Substitutions in a nanobody against the 3-isopropylmalate dehydratase small subunit

The target was the small subunit of 3-isopropylmalate dehydratase, an enzyme of leucine biosynthesis, from Pyrobaculum calidifontis. The site was a largely helical surface that included the C-terminus and combined hydrophobic side chains with basic ones. All structures and binding outcomes were computed, and none came from an assay.

Target sequence: MLIRGRAIVYGDKIDTDVIIPAKYLVYTDPAILGQHAMEPIDPEFPKKAKGAILVAGRAFGMGSSREQAAIALKGAGVLAVVAESFARIFYRNAINVGLPVLQAPGVRAKVREGDELEVDLTGGVVRNLTTGEAIQGKPLAGLPLEILKAGGLLQYLKNRA

Starting nanobody (VHH) sequence: QVKLQESGGGLVQPGESLTLSCAVSVRDSDGGVMGWYRQAPGKQREMVASIFPSGGTEYLDSVKGRFTVSRDNTKNTVKLQMNSLKPEDTAIYYCNALAWAGDDLYEYWGQGTQVTVSS

Co-folded model of the target and the binder:
Amino acid sequence: MLIRGRAIVYGDKIDTDVIIPAKYLVYTDPAILGQHAMEPIDPEFPKKAKGAILVAGRAFGMGSSREQAAIALKGAGVLAVVAESFARIFYRNAINVGLPVLQAPGVRAKVREGDELEVDLTGGVVRNLTTGEAIQGKPLAGLPLEILKAGGLLQYLKNRA
Amino acid sequence: QVKLQESGGGLVQPGESLTLSCAVSVRDSDGGVMGWYRQAPGKQREMVASIFPSGGTEYLDSVKGRFTVSRDNTKNTVKLQMNSLKPEDTAIYYCNALAWAGDDLYEYWGQGTQVTVSS
């Protein structure tokens, strides 16, 4: 499963309050949540997120277990999140809502804002098409991959019947 | 390691109610979805109801308002309350669970319980 897009880069320990502030948790609509994604640190994120690959450092999605964080990123049009590591609950929430995620230690050293990336979820490879470099991350397989291919957990549950 | 065991099926008259129960022998951590599927004679198996870790639920359109799925985490059970039963609800009902172990996701099925609604 290949995903291509331009990189938007953030640092370590981006928590769920940064991804989607608590005041927006009254909403469930992905489009509304997406308009406010990353608002505390990047008010321009909704304007550039569509078709983008979010690249972050360690512990992306730490903090509360709010599923709205993954919904907001997907609703903003983020195609995938590649991070040095993820908080476990965010990782699972992202797969459940059909937001591709890839753990790739070393990715922050090899990606700059605006680089064109190709992410191979099955191979676990992040290719920086701008620089020609590649980073080996952790491949996705099994049910997590099938859920992402279906577009999320609910669609997966309905299709496999 | 994980075992699902259904109970509560049987033969009933139209308009009556049944409660299906599914006992899970080992409760998984973090975020397992559980639910019910059914397969009527000569038909494909279909999702009837699912309950997500958040407490959110999803239903097959033809059972909305009549069926309610619920989870009791203290007893490691999922239940399906089936009200206003119709002959078209006749099927084998299967309990299903998805459960995380680390980064891996596993699927479990029960053996099924027969529900028959007489005409």

Residues were numbered sequentially along each chain, without an antibody scheme. In the starting binder, Val33 of CDR1 and Phe52 of CDR2 rested against target Leu153 and Leu157, while Trp100 and Leu105 of CDR3 covered target Ile95, Leu143 and Pro144. Binder Asp30, Asp103 and Glu107 formed salt bridges with target Arg92, Lys138 and Arg160, respectively. Each variant was built from and compared with the current lead, the best design up to that point, and all substitutions were in the binder.

With Gly31Pro in CDR1 and Glu58Val in CDR2, predicted binding improved, and both were carried forward. Valine lay against target Leu154 as glutamate had, plausibly a better match for a leucine because it is nonpolar. Position 31 had no stable target contact before or after, although proline may have stiffened the loop. The gain could not be assigned to either substitution, and it came despite the loss of hydrogen bonds from binder Tyr37 to target Leu157 and Arg160.

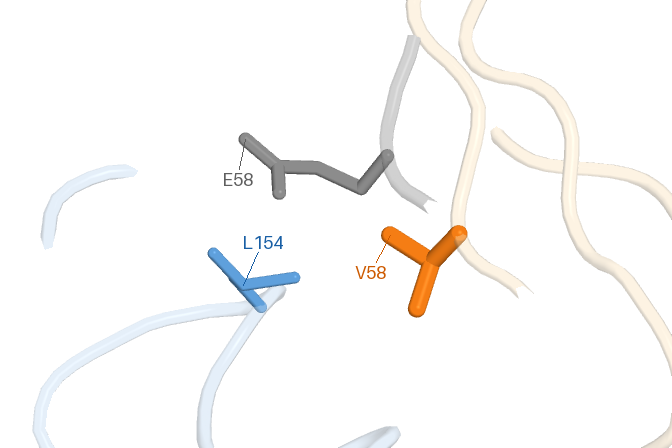
Glu58Val is shown beside target Leu154, with the old side chain in gray, the new one in orange and the target in blue. Dashes in these pictures mark polar contacts in a single prediction; a bond that most other predictions lack is treated as absent in the text.

According to the prediction, Gly102Phe and Leu105Tyr in CDR3 made the binder worse at holding the target. Phe102 kept the backbone hydrogen bond to target Arg92, and Tyr105 reached target Ile147 in addition to Leu143 and Pro144. However, binder Trp100 and Asp103 lost contact with target Ile95 and Tyr91, respectively, suggesting that the added rings disturbed the seating of the loop.

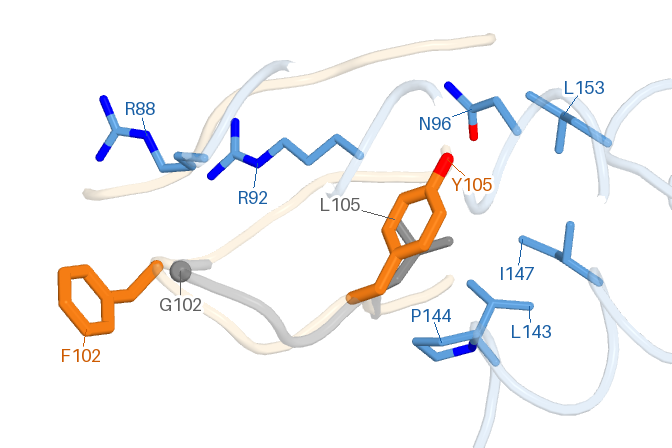
Leu105Tyr and Gly102Phe are shown with target residues including Arg92, Leu143, Pro144 and Ile147.

Carrying Ser54Gly in CDR2 and Tyr106Leu in CDR3, the binder was predicted to bind better and became the current lead. Position 54 had no lasting target contact, and either residue at 106 only grazed target Leu143. The gain may have arisen indirectly in the binder framework, where Tyr37 regained its hydrogen bond to target Arg160 and Met47 formed a backbone-to-backbone hydrogen bond with the same arginine.

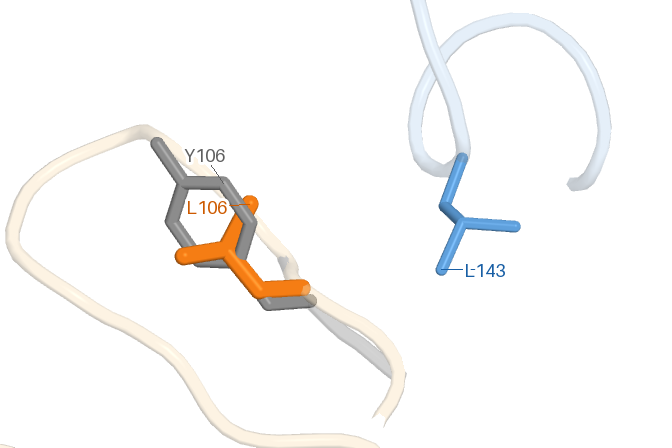
Tyr106Leu is shown beside target Leu143.

For Asp30Thr in CDR1 with Phe52Leu in CDR2, the computed verdict was neutral, and the current lead was kept. Thr30 replaced the salt bridge to target Arg92 with a hydrogen bond. Leu52 held target Leu153 and Leu157 but not Leu154, while binder Ser50 settled against target Leu157. Both smaller side chains appeared to preserve much of the original interaction.

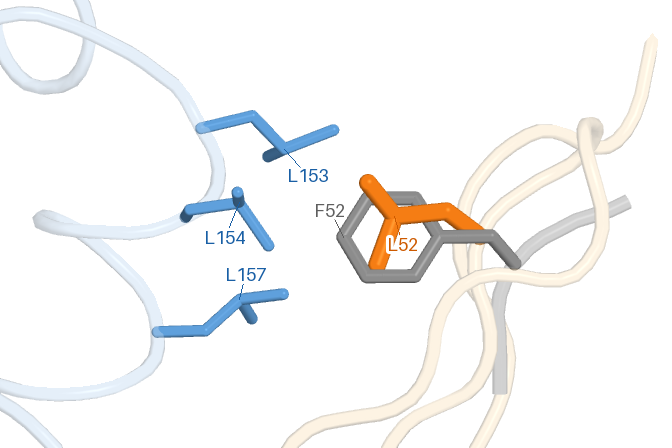
Phe52Leu is shown with target Leu153, Leu154 and Leu157.

The predicted change in binding for Asp30Thr, Ser50Pro, Phe52Met and Leu98Met, spread over all three CDRs, was a decrease. The binder shifted, placing Met52 against target Glu67, Asn96 and Leu154, Pro50 against target Leu154, and Met98 against target Leu157. Thr30 did not engage target Arg92, and binder Met47 lost its hold on target Arg160. The new contacts apparently did not make up for those lost at the two arginines.

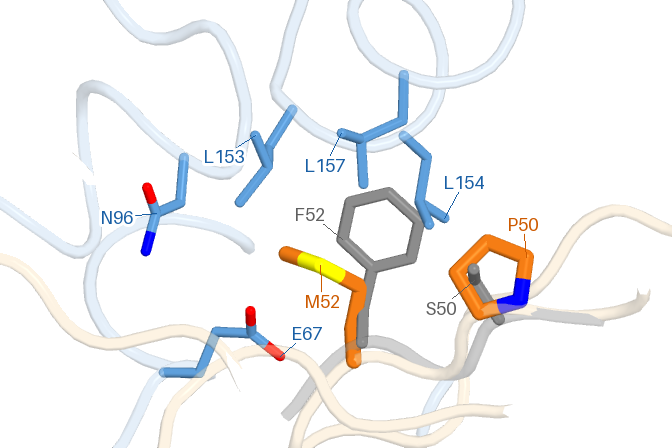
Phe52Met and Ser50Pro are shown with target Glu67, Asn96, Leu153, Leu154 and Leu157, with the old binder overlaid on the new pose.

With Phe52Arg, Gly102Met, Leu106Tyr and Glu107Pro, modelled affinity stayed near that of the current lead, which was retained. The binder again shifted, and Arg52 formed a salt bridge with target Glu67, as did binder Asp61 with target Lys158. Met102 kept the backbone bond to target Arg92, and Tyr106 had no stable contact. The new charge pairs may have offset the loss of bonds to target Arg160 from binder positions 37, 47 and 107.

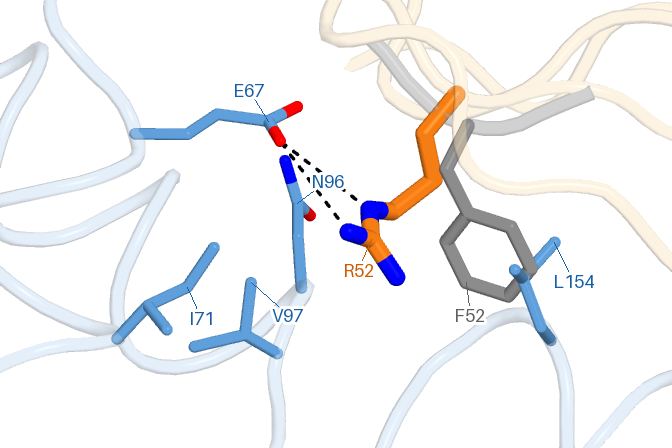
Phe52Arg is shown with target Glu67, Ile71, Asn96, Val97 and Leu154, with the old binder overlaid on the new pose.

In the case of Phe52Tyr and Glu107Trp, predicted binding suffered greatly. Tyr52 touched only Leu154 of the three target leucines that phenylalanine had covered. Trp107 lay against target Leu157 and Arg160 but could not form glutamate's salt bridge, and binder Tyr37 and Met47 also lost their hydrogen bonds to that arginine. No new charge pair compensated here, which may explain the size of the loss.

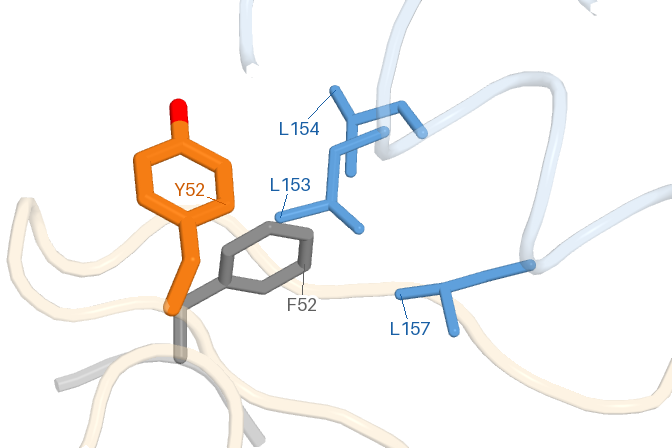
Phe52Tyr is shown with target Leu153, Leu154 and Leu157.

Val33Phe in CDR1 and Ser50Leu in CDR2 weakened the binder's predicted hold on the target. Both larger side chains met target Leu157, and position 33 left target Leu153. Binder Tyr37 and Asn96 gained hydrogen bonds, but the Asp30 salt bridge to target Arg92 and the Met47 backbone bond to target Arg160 disappeared. Extra bulk in the middle of the interface may have displaced these flanking contacts.

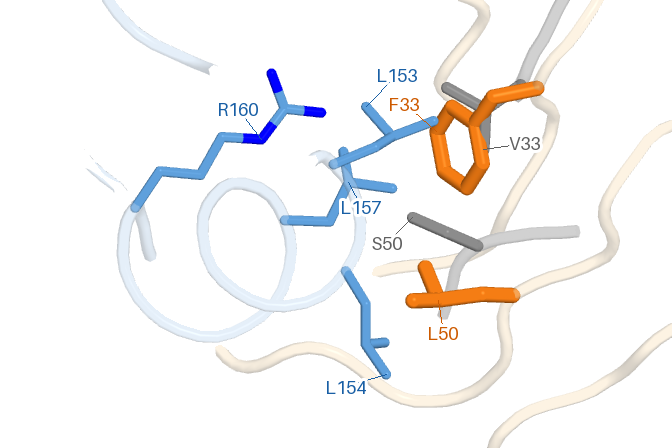
Val33Phe and Ser50Leu are shown with target Leu153, Leu154, Leu157 and Arg160.

Carrying Asp30Glu and Val58Ser, the binder was impaired in predicted binding. Glu30 preserved the salt bridge with target Arg92, and Ser58 still touched target Leu154, although a small polar residue offers a leucine less hydrophobic surface. Binder Met47 moved from target Arg160 and Ala161 to Leu157 and Lys158, giving up its backbone bond. Either substitution could have been responsible.

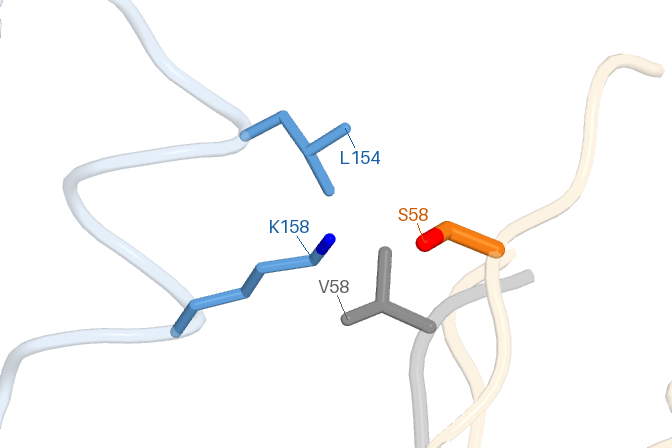
Val58Ser is shown with target Leu154 and Lys158.

For Phe52Leu, Pro53Leu and Gly56Ile in CDR2, together with Leu106Tyr, the computed verdict was a gain, and this variant became the current lead. Leu52 covered target Leu153 and Leu154, while binder Ser50 took up contact with target Leu157. Ile56 and Tyr106 only brushed target Leu154 and Leu143, respectively, and Leu53 had no stable contact. CDR2 may have fitted the leucine patch better as a whole, but these modest contact changes did not single out a cause.

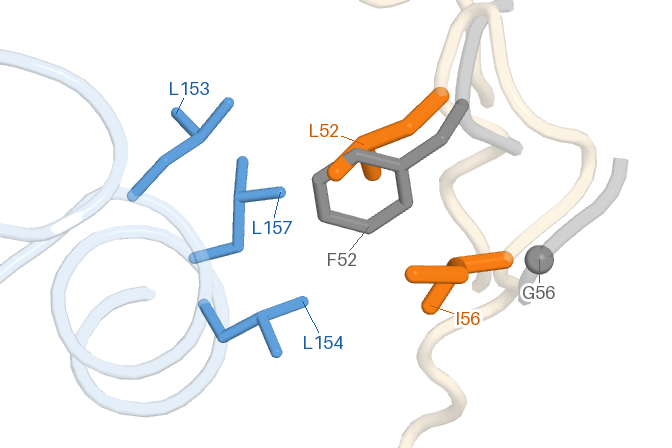
Phe52Leu and Gly56Ile are shown with target Leu153, Leu154 and Leu157.

Leu52Ile with Tyr106Phe produced essentially no change in predicted binding and was not adopted. Ile52 reached target Leu157 as well as Leu153 and Leu154, and Phe106 remained at the fringe of target Leu143. The added nonpolar contact may have balanced the loss of the backbone bond between binder Met47 and target Arg160.

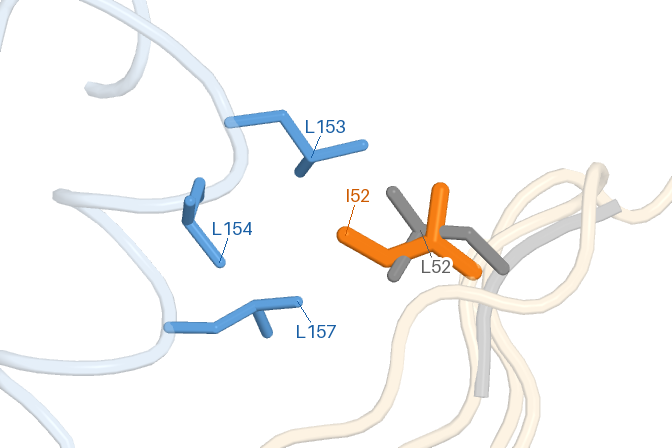
Leu52Ile is shown with target Leu153, Leu154 and Leu157.

With Asp30Leu and Leu105Ile, modelled affinity was diminished relative to the current lead. Ile105 kept leucine's contacts with target Leu143 and Pro144, whereas the uncharged Leu30 lost the salt bridge to target Arg92. That loss was a plausible contributor, as was the missing backbone bond from binder Met47 to target Arg160.

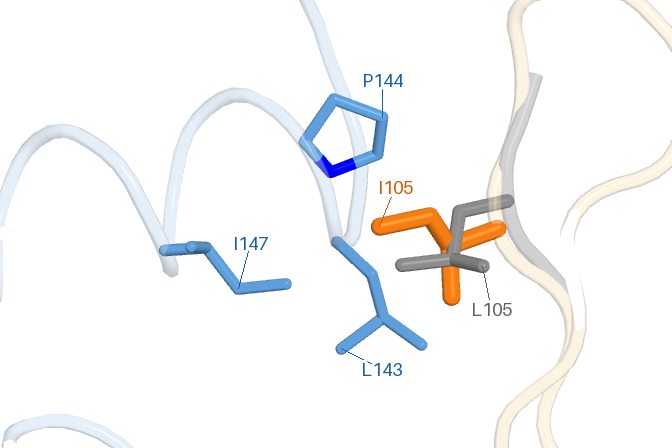
Leu105Ile is shown with target Leu143, Pro144 and Ile147.

When Leu105Phe and Tyr106Gln were introduced into CDR3, predicted binding fell sharply. Phe105 added target Ile147 to its contacts, as tyrosine had earlier, and Gln106 only skimmed target Leu143. Elsewhere, binder Asp30 and Met47 lost their bonds to target Arg92 and Arg160. A ring at 105 may have won local contact at the expense of the wider fit.

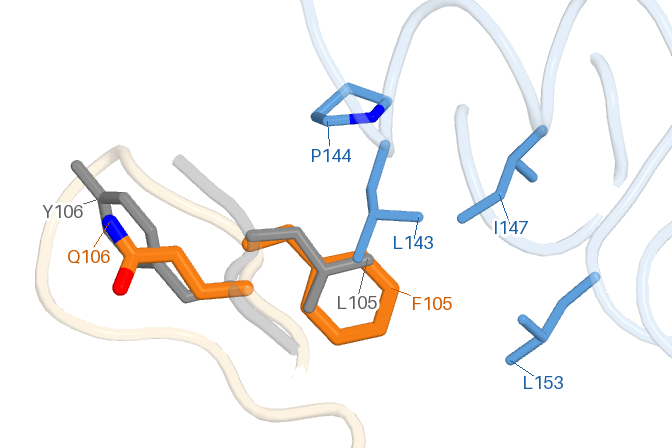
Leu105Phe and Tyr106Gln are shown with target Leu143, Pro144, Ile147 and Leu153.

According to the prediction, Asp30Thr and Ile56Thr left the binder less able to hold the target. Thr56 made fuller contact with target Leu154 than isoleucine had, but Thr30 formed no bond to replace the salt bridge with target Arg92. Binder Met47 also lost its backbone bond to target Arg160, and binder Leu60 left target Ala161. These losses probably outweighed the added contact.

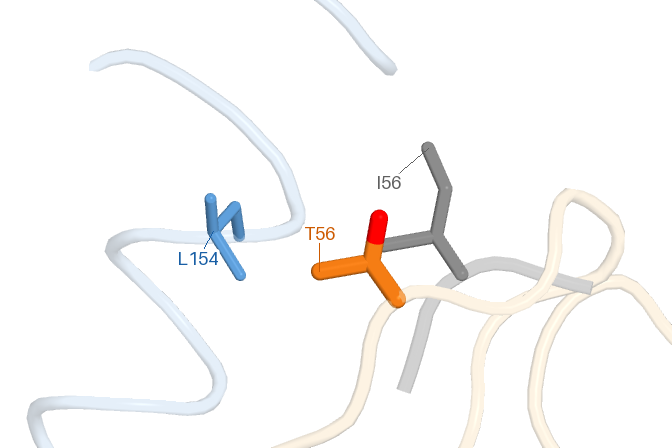
Ile56Thr is shown beside target Leu154.

Carrying Leu52Tyr and Leu105Lys, the binder was severely impaired in predicted binding. It could not be placed reliably on the target, so no contacts were available to explain the result. The replaced leucines had faced nonpolar patches, target Leu153 and Leu154 on one side and Leu143 and Pro144 on the other, which would be expected to disfavor a hydroxyl-bearing ring and a charged amine.

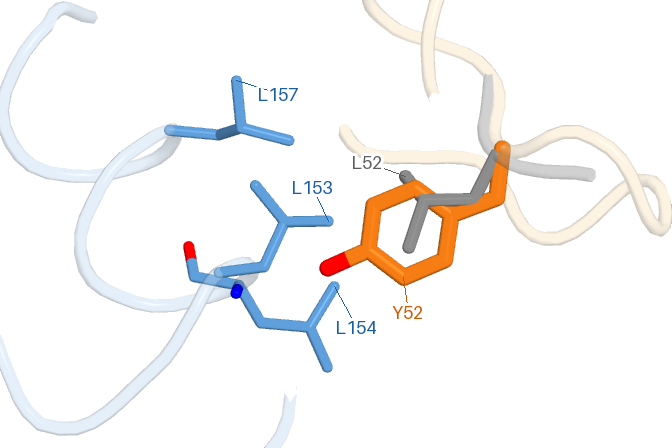
Leu52Tyr is shown with target Leu153, Leu154 and Leu157, with the variant overlaid on the earlier design's pose.

For Asp30Phe with Tyr106Leu, the computed verdict was a large loss. Neither new side chain made a stable contact, and the salt bridge to target Arg92 was gone. Binder Val33 also parted from target Leu157, and binder Met47 from target Arg160. Because Tyr106Leu had earlier been part of a gain, Asp30Phe was the likelier cause, although the surrounding sequence had since changed.

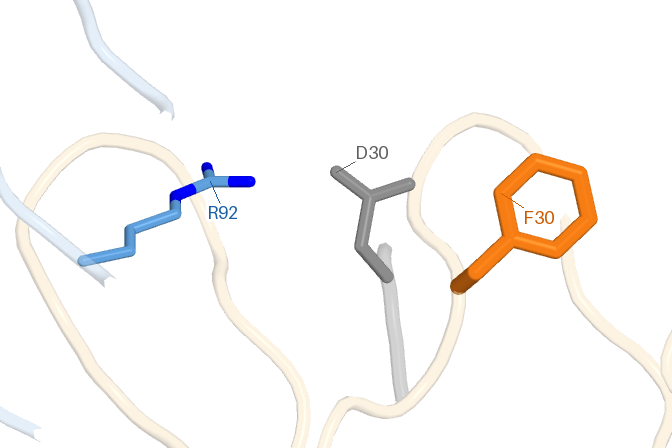
Asp30Phe is shown beside target Arg92.

The best design overall was the tenth variant, which was predicted to bind far better than the starting nanobody and had a confidently modelled interface. It carried Gly31Pro, Phe52Leu, Pro53Leu, Ser54Gly, Gly56Ile and Glu58Val, with position 106 restored to tyrosine.

Final sequence: QVKLQESGGGLVQPGESLTLSCAVSVRDSDPGVMGWYRQAPGKQREMVASILLGGITVYLDSVKGRFTVSRDNTKNTVKLQMNSLKPEDTAIYYCNALAWAGDDLYEYWGQGTQVTVSS

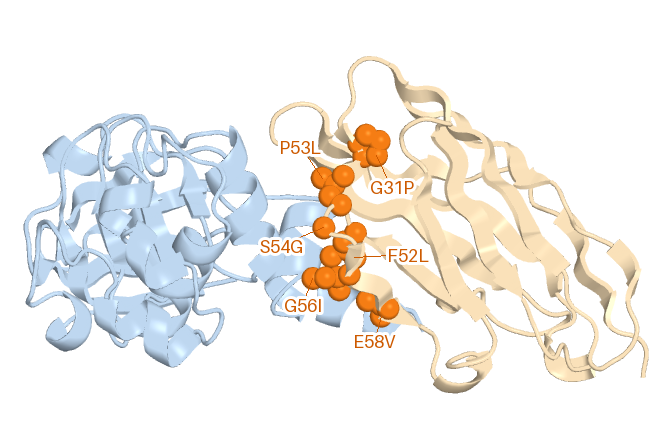
The final complex is shown with the target in pale blue, the binder in pale orange and the side chains that differ from the start as orange spheres.

Since no substitution was tested alone, the preferences of this target remained inferences. The predictions favored a nonpolar center of moderate bulk. Binder Val33, Ser50 and an aliphatic residue at 52 covered target Leu153, Leu154 and Leu157, with Val58 alongside, while binder Trp100 and Leu105 covered target Ile95, Leu143 and Pro144. Around this center, they favored acidic and hydrogen-bonding partners for the target's basic residues: binder Asp30 and the backbone at 102 for Arg92, binder Asp103 for Lys138, and binder Glu107, Tyr37 and the Met47 backbone for Arg160. They disfavored variants with an aromatic residue or lysine at 105, tyrosine at 52, tryptophan at 107, added bulk at both 33 and 50, or a residue at 30 that no longer engaged target Arg92. Extra nonpolar contact brought no predicted gain when it came at the cost of bonds to the two target arginines.